Student: How does a binder grip a stretch of beta strands where charged side chains, which like water, lie right beside greasy ones? That is the problem on large ribosomal subunit protein bL21 from Similichlamydia, and the binder is a nanobody.

The target sequence, possibly a single domain, is: MDLAYAVARTGGKQYKFEPGHYVDVELLGAESGQTLELCDVLAIRENGGKLVLGSPFIPGAKVVVRVLGSVAGEKLIFFRYKRRKRCRRRLGHRQKYSRIEVLEIVRG

The starting nanobody is: QVQLQESGGGLVQAGGSLRLSCAASGSIDSPATWGWYRQAPGKQREFVAISDKTYDRAAGSVKGRFTISRDNAKNTVYLQMNSLEPEDTAVYYCNVSVDYDRYWGQGTQVTVSA

Here is the predicted structure of the unmutated complex.
């Protein structure tokens, strides 16, 4: 396949997808093991260096992915040294993501 | 817990066909996703074909030549490889995913001579 990577949007965010790589994206409503096609493809880089851009999406383009499961994101902890009483307001929360395997990129 | 055994590899002339099989030992309690991957010498392992409960797909490089199928009653997945080319030479691995667990076979060598 002559495609190096694609940039596609899911969950309101953009990600770079390379075949054979894992990507953590905004939590999808899919089961572990499910295969999905992401159709909001903004750009495709060909292995020859050519960049194909959408306007805003490339018609017919897809990123084929397999959902591996959900993973927890990095913990964010904020402290306000000016007011110590407020330093524990939001301790311990984690954002969840879907981990996916990129199977291939299809140019429409 | 699940062990996979590939079979059907071998040496074949270009233009020929092979059928790979992969049988799982043990019980698979939920719908499984089956896959075939391959690794040529000096290259990274690449996706060849996948079958989940609603979706079958072969990679673009082998589309029209390779077909994945499965027999859930026998816990077996197959890869029918037609019109083989020397670039198809690789070790072929089967994979099954159940929930978050992934199991791999030991691989079977496929060699396509010109």

Tutor: Its polar groups need partners wherever they lose water, and its nonpolar ones need a close fit. Every structure and outcome here is computed, with nothing measured. Numbering runs sequentially along each chain, not by an antibody scheme. Each design is compared with the template, meaning the best design so far.

Student: What verdict would you give N to G at position 95, in CDR3?

Tutor: Unfavourable; predicted binding goes down. The binder's N95 hydrogen-bonds to the target's R66. Glycine has no side chain to do that, and the design cannot be placed reliably, which suggests that the bond matters.

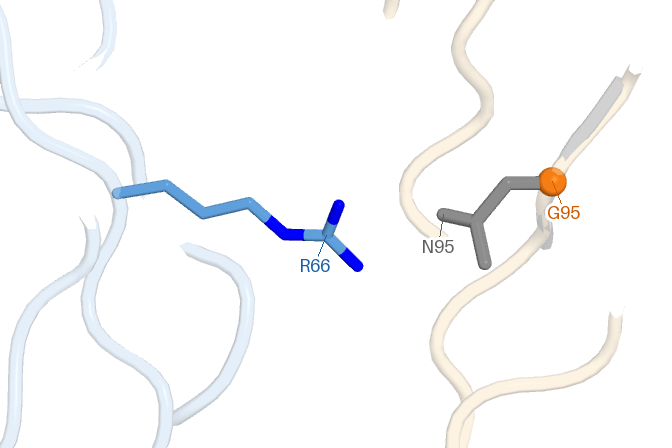
N to G at position 95, overlaid on the template's pose near R66, with the old side chain gray, the new residue orange and the target blue. Throughout, dashed lines are the polar contacts of just the one model drawn; a bond that most other predictions lack is treated as absent in the text.

Student: Is D to N at position 99 deleterious?

Tutor: Yes, it is predicted to be. D99, in CDR3, bonds through its backbone to the target's S32, and with asparagine the pose becomes uncertain. Asparagine offers the same backbone, so that contact doesn't explain the loss. The charge might help shape the loop.

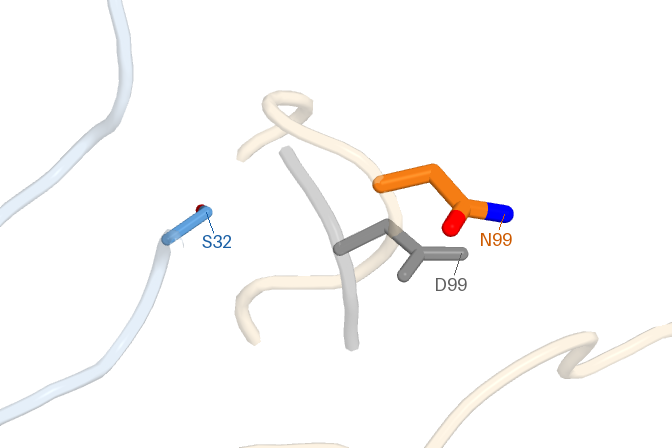
D to N at position 99, beside the target's S32.

Student: How does Y to V at position 100 compare with the template?

Tutor: It probably matches it in predicted binding. The CDR3 tyrosine rests against the target's G69, while valine makes no lasting contact. The ring seems to contribute little.

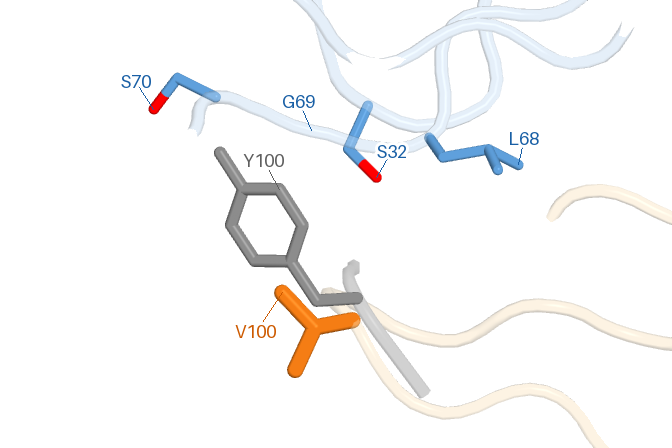
Y to V at position 100, with the target's S32, L68, G69 and S70.

Student: What does Y to G at position 100 do?

Tutor: Nothing notable; modelled binding holds steady. The contact with G69 goes, and the glycine backbone bonds to the target's S32 while the binder's D99 lets go of it. One bond apparently substitutes for another, and the starting design remains the template.

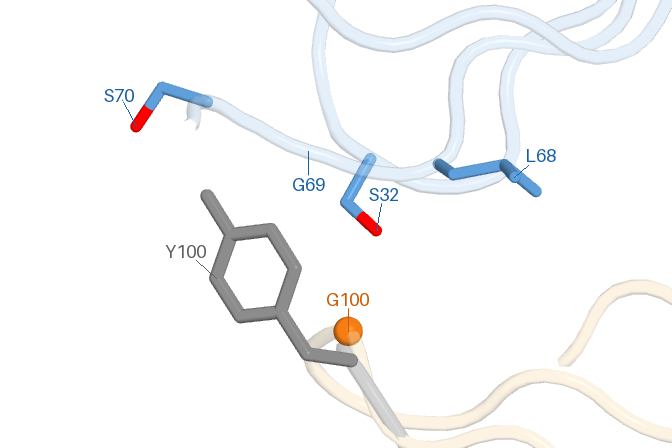
Y to G at position 100, with the target's S32, L68, G69 and S70.

Student: Up, down or flat: binding after R to Y at position 102?

Tutor: Up, in the prediction, and this becomes the template. The CDR3 arginine has a hydrogen bond to the target's Y22 and a salt bridge to E101, but lies near the positive R66. Tyrosine gives up those bonds and leans on the target's L68. Relief from repulsion plausibly outweighs the loss, even though the binder's R57 now sits near another positive residue, the target's K62.

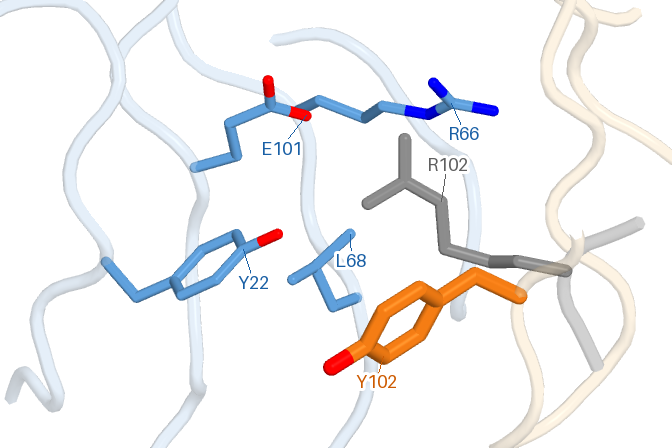
R to Y at position 102, among the target's Y22, R66, L68 and E101.

Student: After A to S at position 32, how well does it bind?

Tutor: Probably about as well as before, by the prediction. Neither residue at this CDR1 position keeps hold of the target, so the added hydroxyl has no partner there.

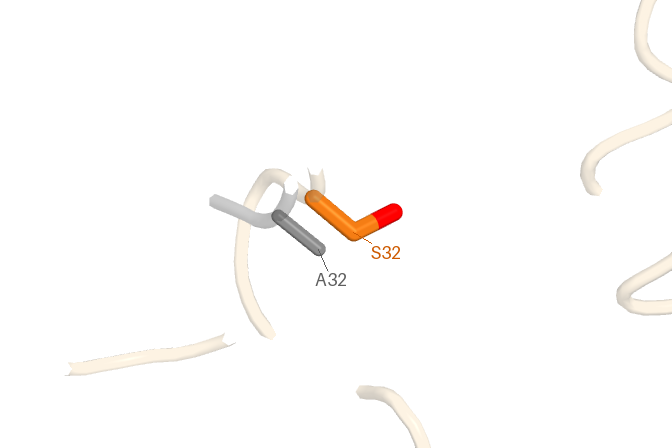
A to S at position 32, with no target residue near enough to show.

Student: What is the verdict on I to T at position 50?

Tutor: Strongly unfavourable; predicted binding falls sharply. I50, in CDR2, nestles against the target's R66 and L103, and with threonine no dependable pose emerges. Leucine and the arginine's carbon stem offer a greasy surface, which a smaller, polar residue presumably covers poorly.

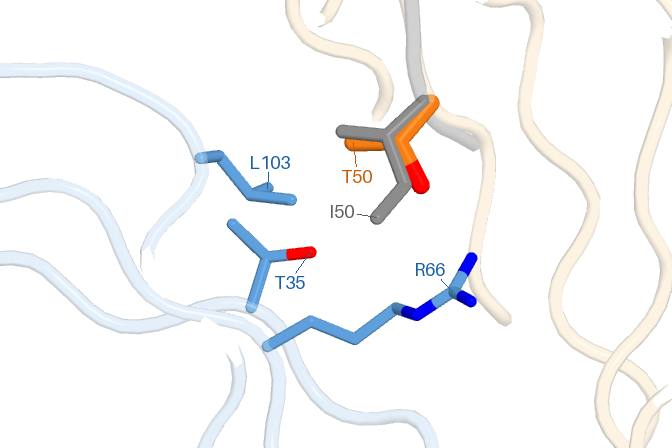
I to T at position 50, with the target's T35, R66 and L103.

Student: Is T to S at position 33 deleterious?

Tutor: No, it is predicted to be advantageous, and the template takes it on. In CDR1, both residues lie against the target's G33, bond to its backbone, and use their own backbone to bond to R66. Serine adds a further hydrogen bond to R66. It keeps the hydroxyl and sheds a methyl group, which may ease a tight fit.

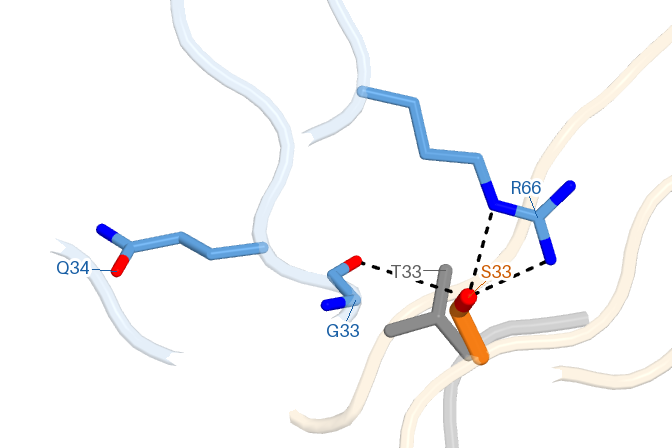
T to S at position 33, beside the target's G33, Q34 and R66.

Student: How does R to Y at position 57 compare with the template?

Tutor: The modelled binding is probably a match. This CDR2 arginine forms salt bridges with the target's E37 and E104 but sits near K62. Tyrosine loses both the bridges and the repulsion, still covers V64, and hydrogen-bonds to E104, while the binder's F47 slips off E104. Gains and losses may cancel, and arginine stays.

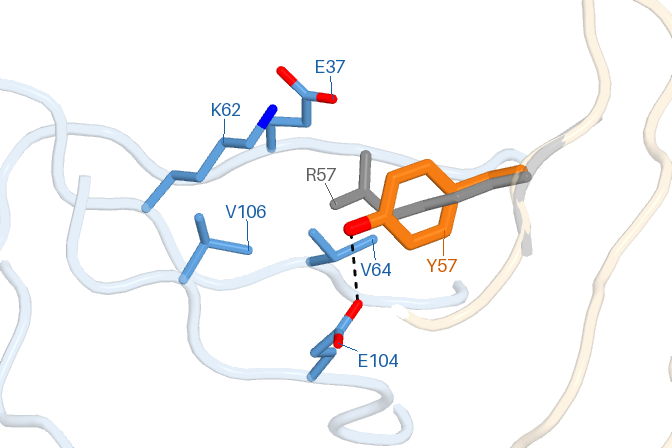
R to Y at position 57, with the target's E37, K62, V64, E104 and V106.

Student: What does A to S at position 32 do on this template?

Tutor: Predicted binding holds steady. Alanine now grazes the target's S32 and G33, and serine bonds to the backbone of that S32. A bond at the rim may merely replace one to water, and alanine is kept.

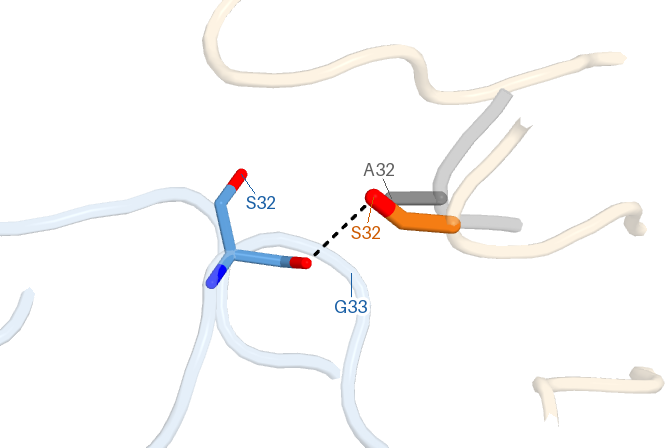
A to S at position 32, near the target's S32 and G33.

Student: Up, down or flat after S to L at position 97?

Tutor: Predicted binding is up, so leucine joins the template. The CDR3 serine only brushes the target's S32, G33 and R66. Leucine extends that light touch to V67 and L68, and the binder's Y102 gains a hydrogen bond to E101. It may fill space beside nonpolar groups and settle its neighbour, though contacts this faint leave the reason uncertain.

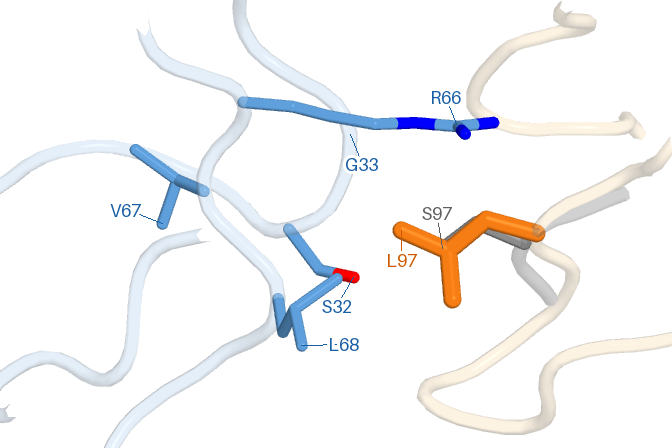
S to L at position 97, with the target's S32, G33, R66, V67 and L68.

Student: How well does it bind after N to Q at position 95?

Tutor: Probably less well, according to the prediction. Glutamine still bonds to the target's R66, but the binder's S33 loses its backbone bond to that arginine. The longer side chain may nudge R66 out of place. Taken with the glycine result, this suggests that both the amide and its reach matter.

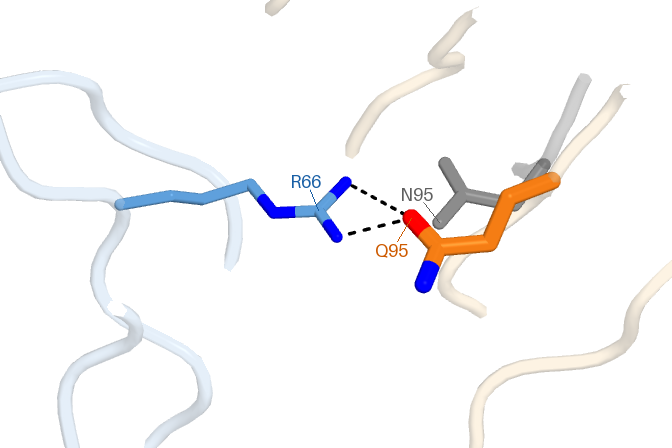
N to Q at position 95, beside the target's R66.

Student: What verdict does G to E at position 35 get?

Tutor: Very unfavourable; computed binding drops steeply. The glycine, in CDR1, only skims the target's R66, and glutamate leaves the design without a trustworthy pose. An acid beside arginine sounds attractive, but there is probably no room, and the target's negative E101 is also nearby.

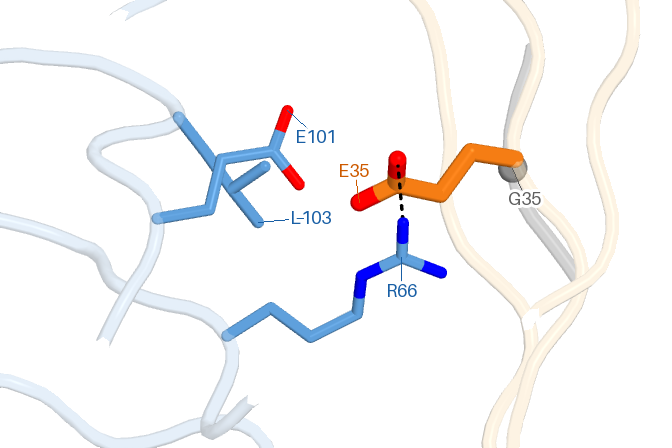
G to E at position 35, with the target's R66, E101 and L103.

Student: Is it deleterious to combine A to H at position 59 with Y to S at position 100?

Tutor: No, the pair is predicted to help, and both enter the template. In CDR2, histidine presses against the target's E104, which alanine hardly reaches. At 100, tyrosine's packing against S32 and G69 gives way to serine's backbone bond to S32 and a bond to the L68 backbone. The binder's Y55 also settles against E37. Either substitution, or both, could account for the gain.

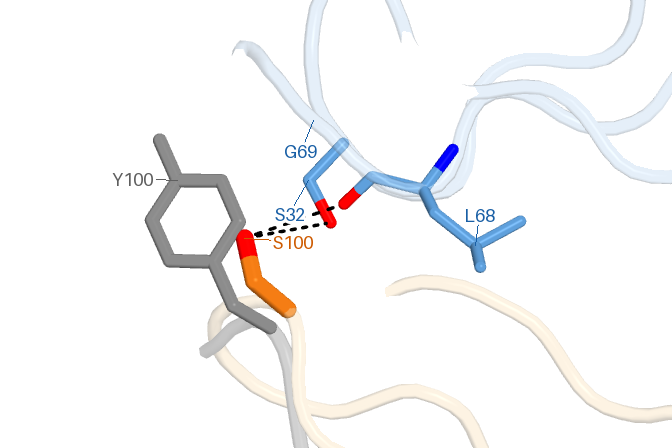
Y to S at position 100, one of the paired substitutions, with the target's S32, L68 and G69.

Student: How does S to R at position 100 compare with that template?

Tutor: It probably matches it in predicted binding. Arginine exchanges the bonds to the target's S32 and L68 for bonds to the side chain and backbone of S70. This position seems able to find alternative partners, and serine stays.

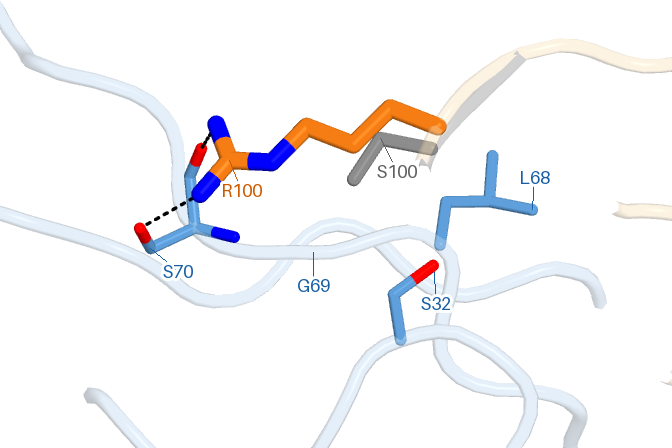
S to R at position 100, with the target's S32, L68, G69 and S70.

Student: What does D to S at position 52 do?

Tutor: It weakens predicted binding. D52, in CDR2, bonds to both the backbone and the side chain of the target's T35, whereas serine scarcely reaches G33 and T35. The binder also loses the backbone bonds from S33 to R66 and from S100 to S32, along with Y55's packing against E37. The carboxylate may anchor the wider pose.

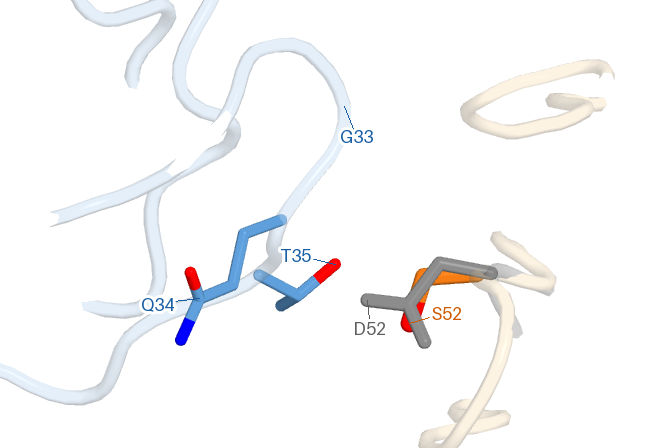
D to S at position 52, beside the target's G33, Q34 and T35.

Student: Up, down or flat after Y to L at position 102?

Tutor: Flat, as modelled, so tyrosine stays. It lies against the target's Y22, R66 and L68 and bonds to E101, while leucine just grazes Y22 and R66. The binder's Y55 packing against E37 and S100 bond to S32 also go. These losses don't explain a level result, but it fits the idea that removing arginine's charge is what helps here.

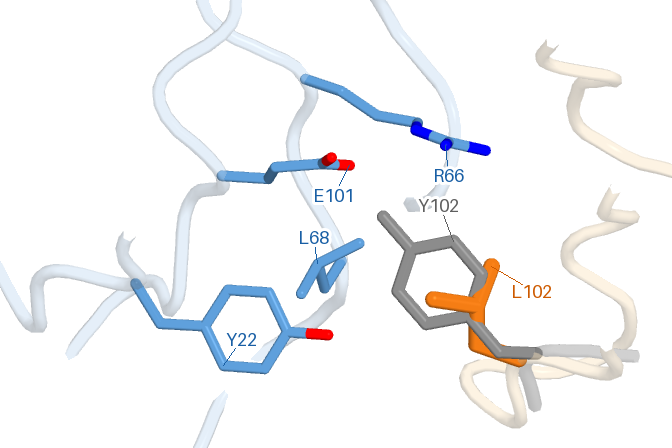
Y to L at position 102, among the target's Y22, R66, L68 and E101.

Student: How well does it bind after S to T at position 33?

Tutor: Far less well, the prediction says. Threonine keeps serine's contacts with the target's G33 and R66. Elsewhere, the binder's K53 gains a salt bridge to E31 and Y55 loses its packing against E37. That hardly accounts for so large a drop. Crowding by the methyl group would fit both comparisons at this position better than a missing bond would.

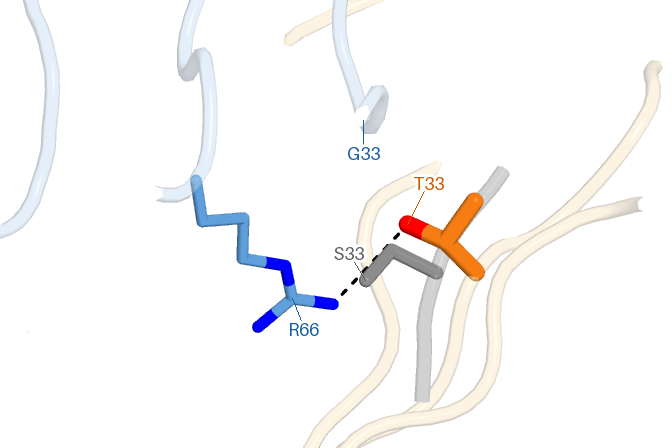
S to T at position 33, beside the target's G33 and R66.

Student: Which design comes out best overall?

Tutor: The template carrying S33, H59, L97, S100 and Y102. It is predicted to bind far better than the start, with a confidently modelled interface.

Its sequence is: QVQLQESGGGLVQAGGSLRLSCAASGSIDSPASWGWYRQAPGKQREFVAISDKTYDRAHGSVKGRFTISRDNAKNTVYLQMNSLEPEDTAVYYCNVLVDSDYYWGQGTQVTVSA

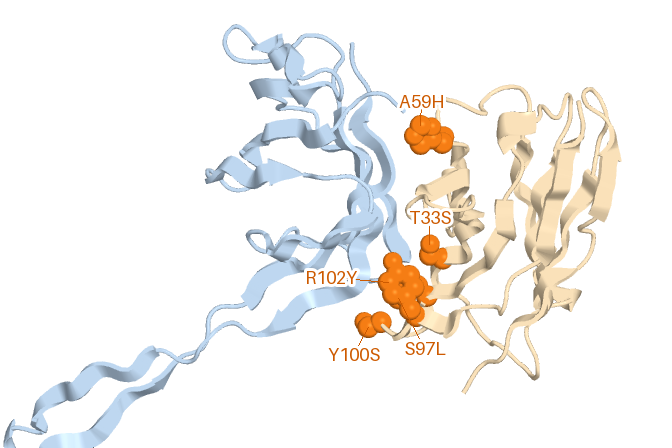
The final complex, with the target pale blue, the binder pale orange and the side chains that differ from the start as orange spheres.

Student: So what does this target want from a binder?

Tutor: The predictions favor a close, uncharged surround for the target's R66: a small hydroxyl at binder position 33, a short amide at 95, nonpolar bulk at 50 and 97, glycine at 35, and tyrosine or leucine at 102. They also favor aspartate at 52, facing the target's T35, and aspartate over asparagine at 99.

The binder's Y37, F47, Y55 and G60 contact the target's E101, L103, E37 and E104 respectively, though no substitution tests them. Binder positions 32, 57 and 100 tolerate the alternatives tried, and H59 is supported only together with S100. The things to avoid are positive charge at 102, extra bulk at 33, 35 or 95, and smaller polar replacements at 50 or 52.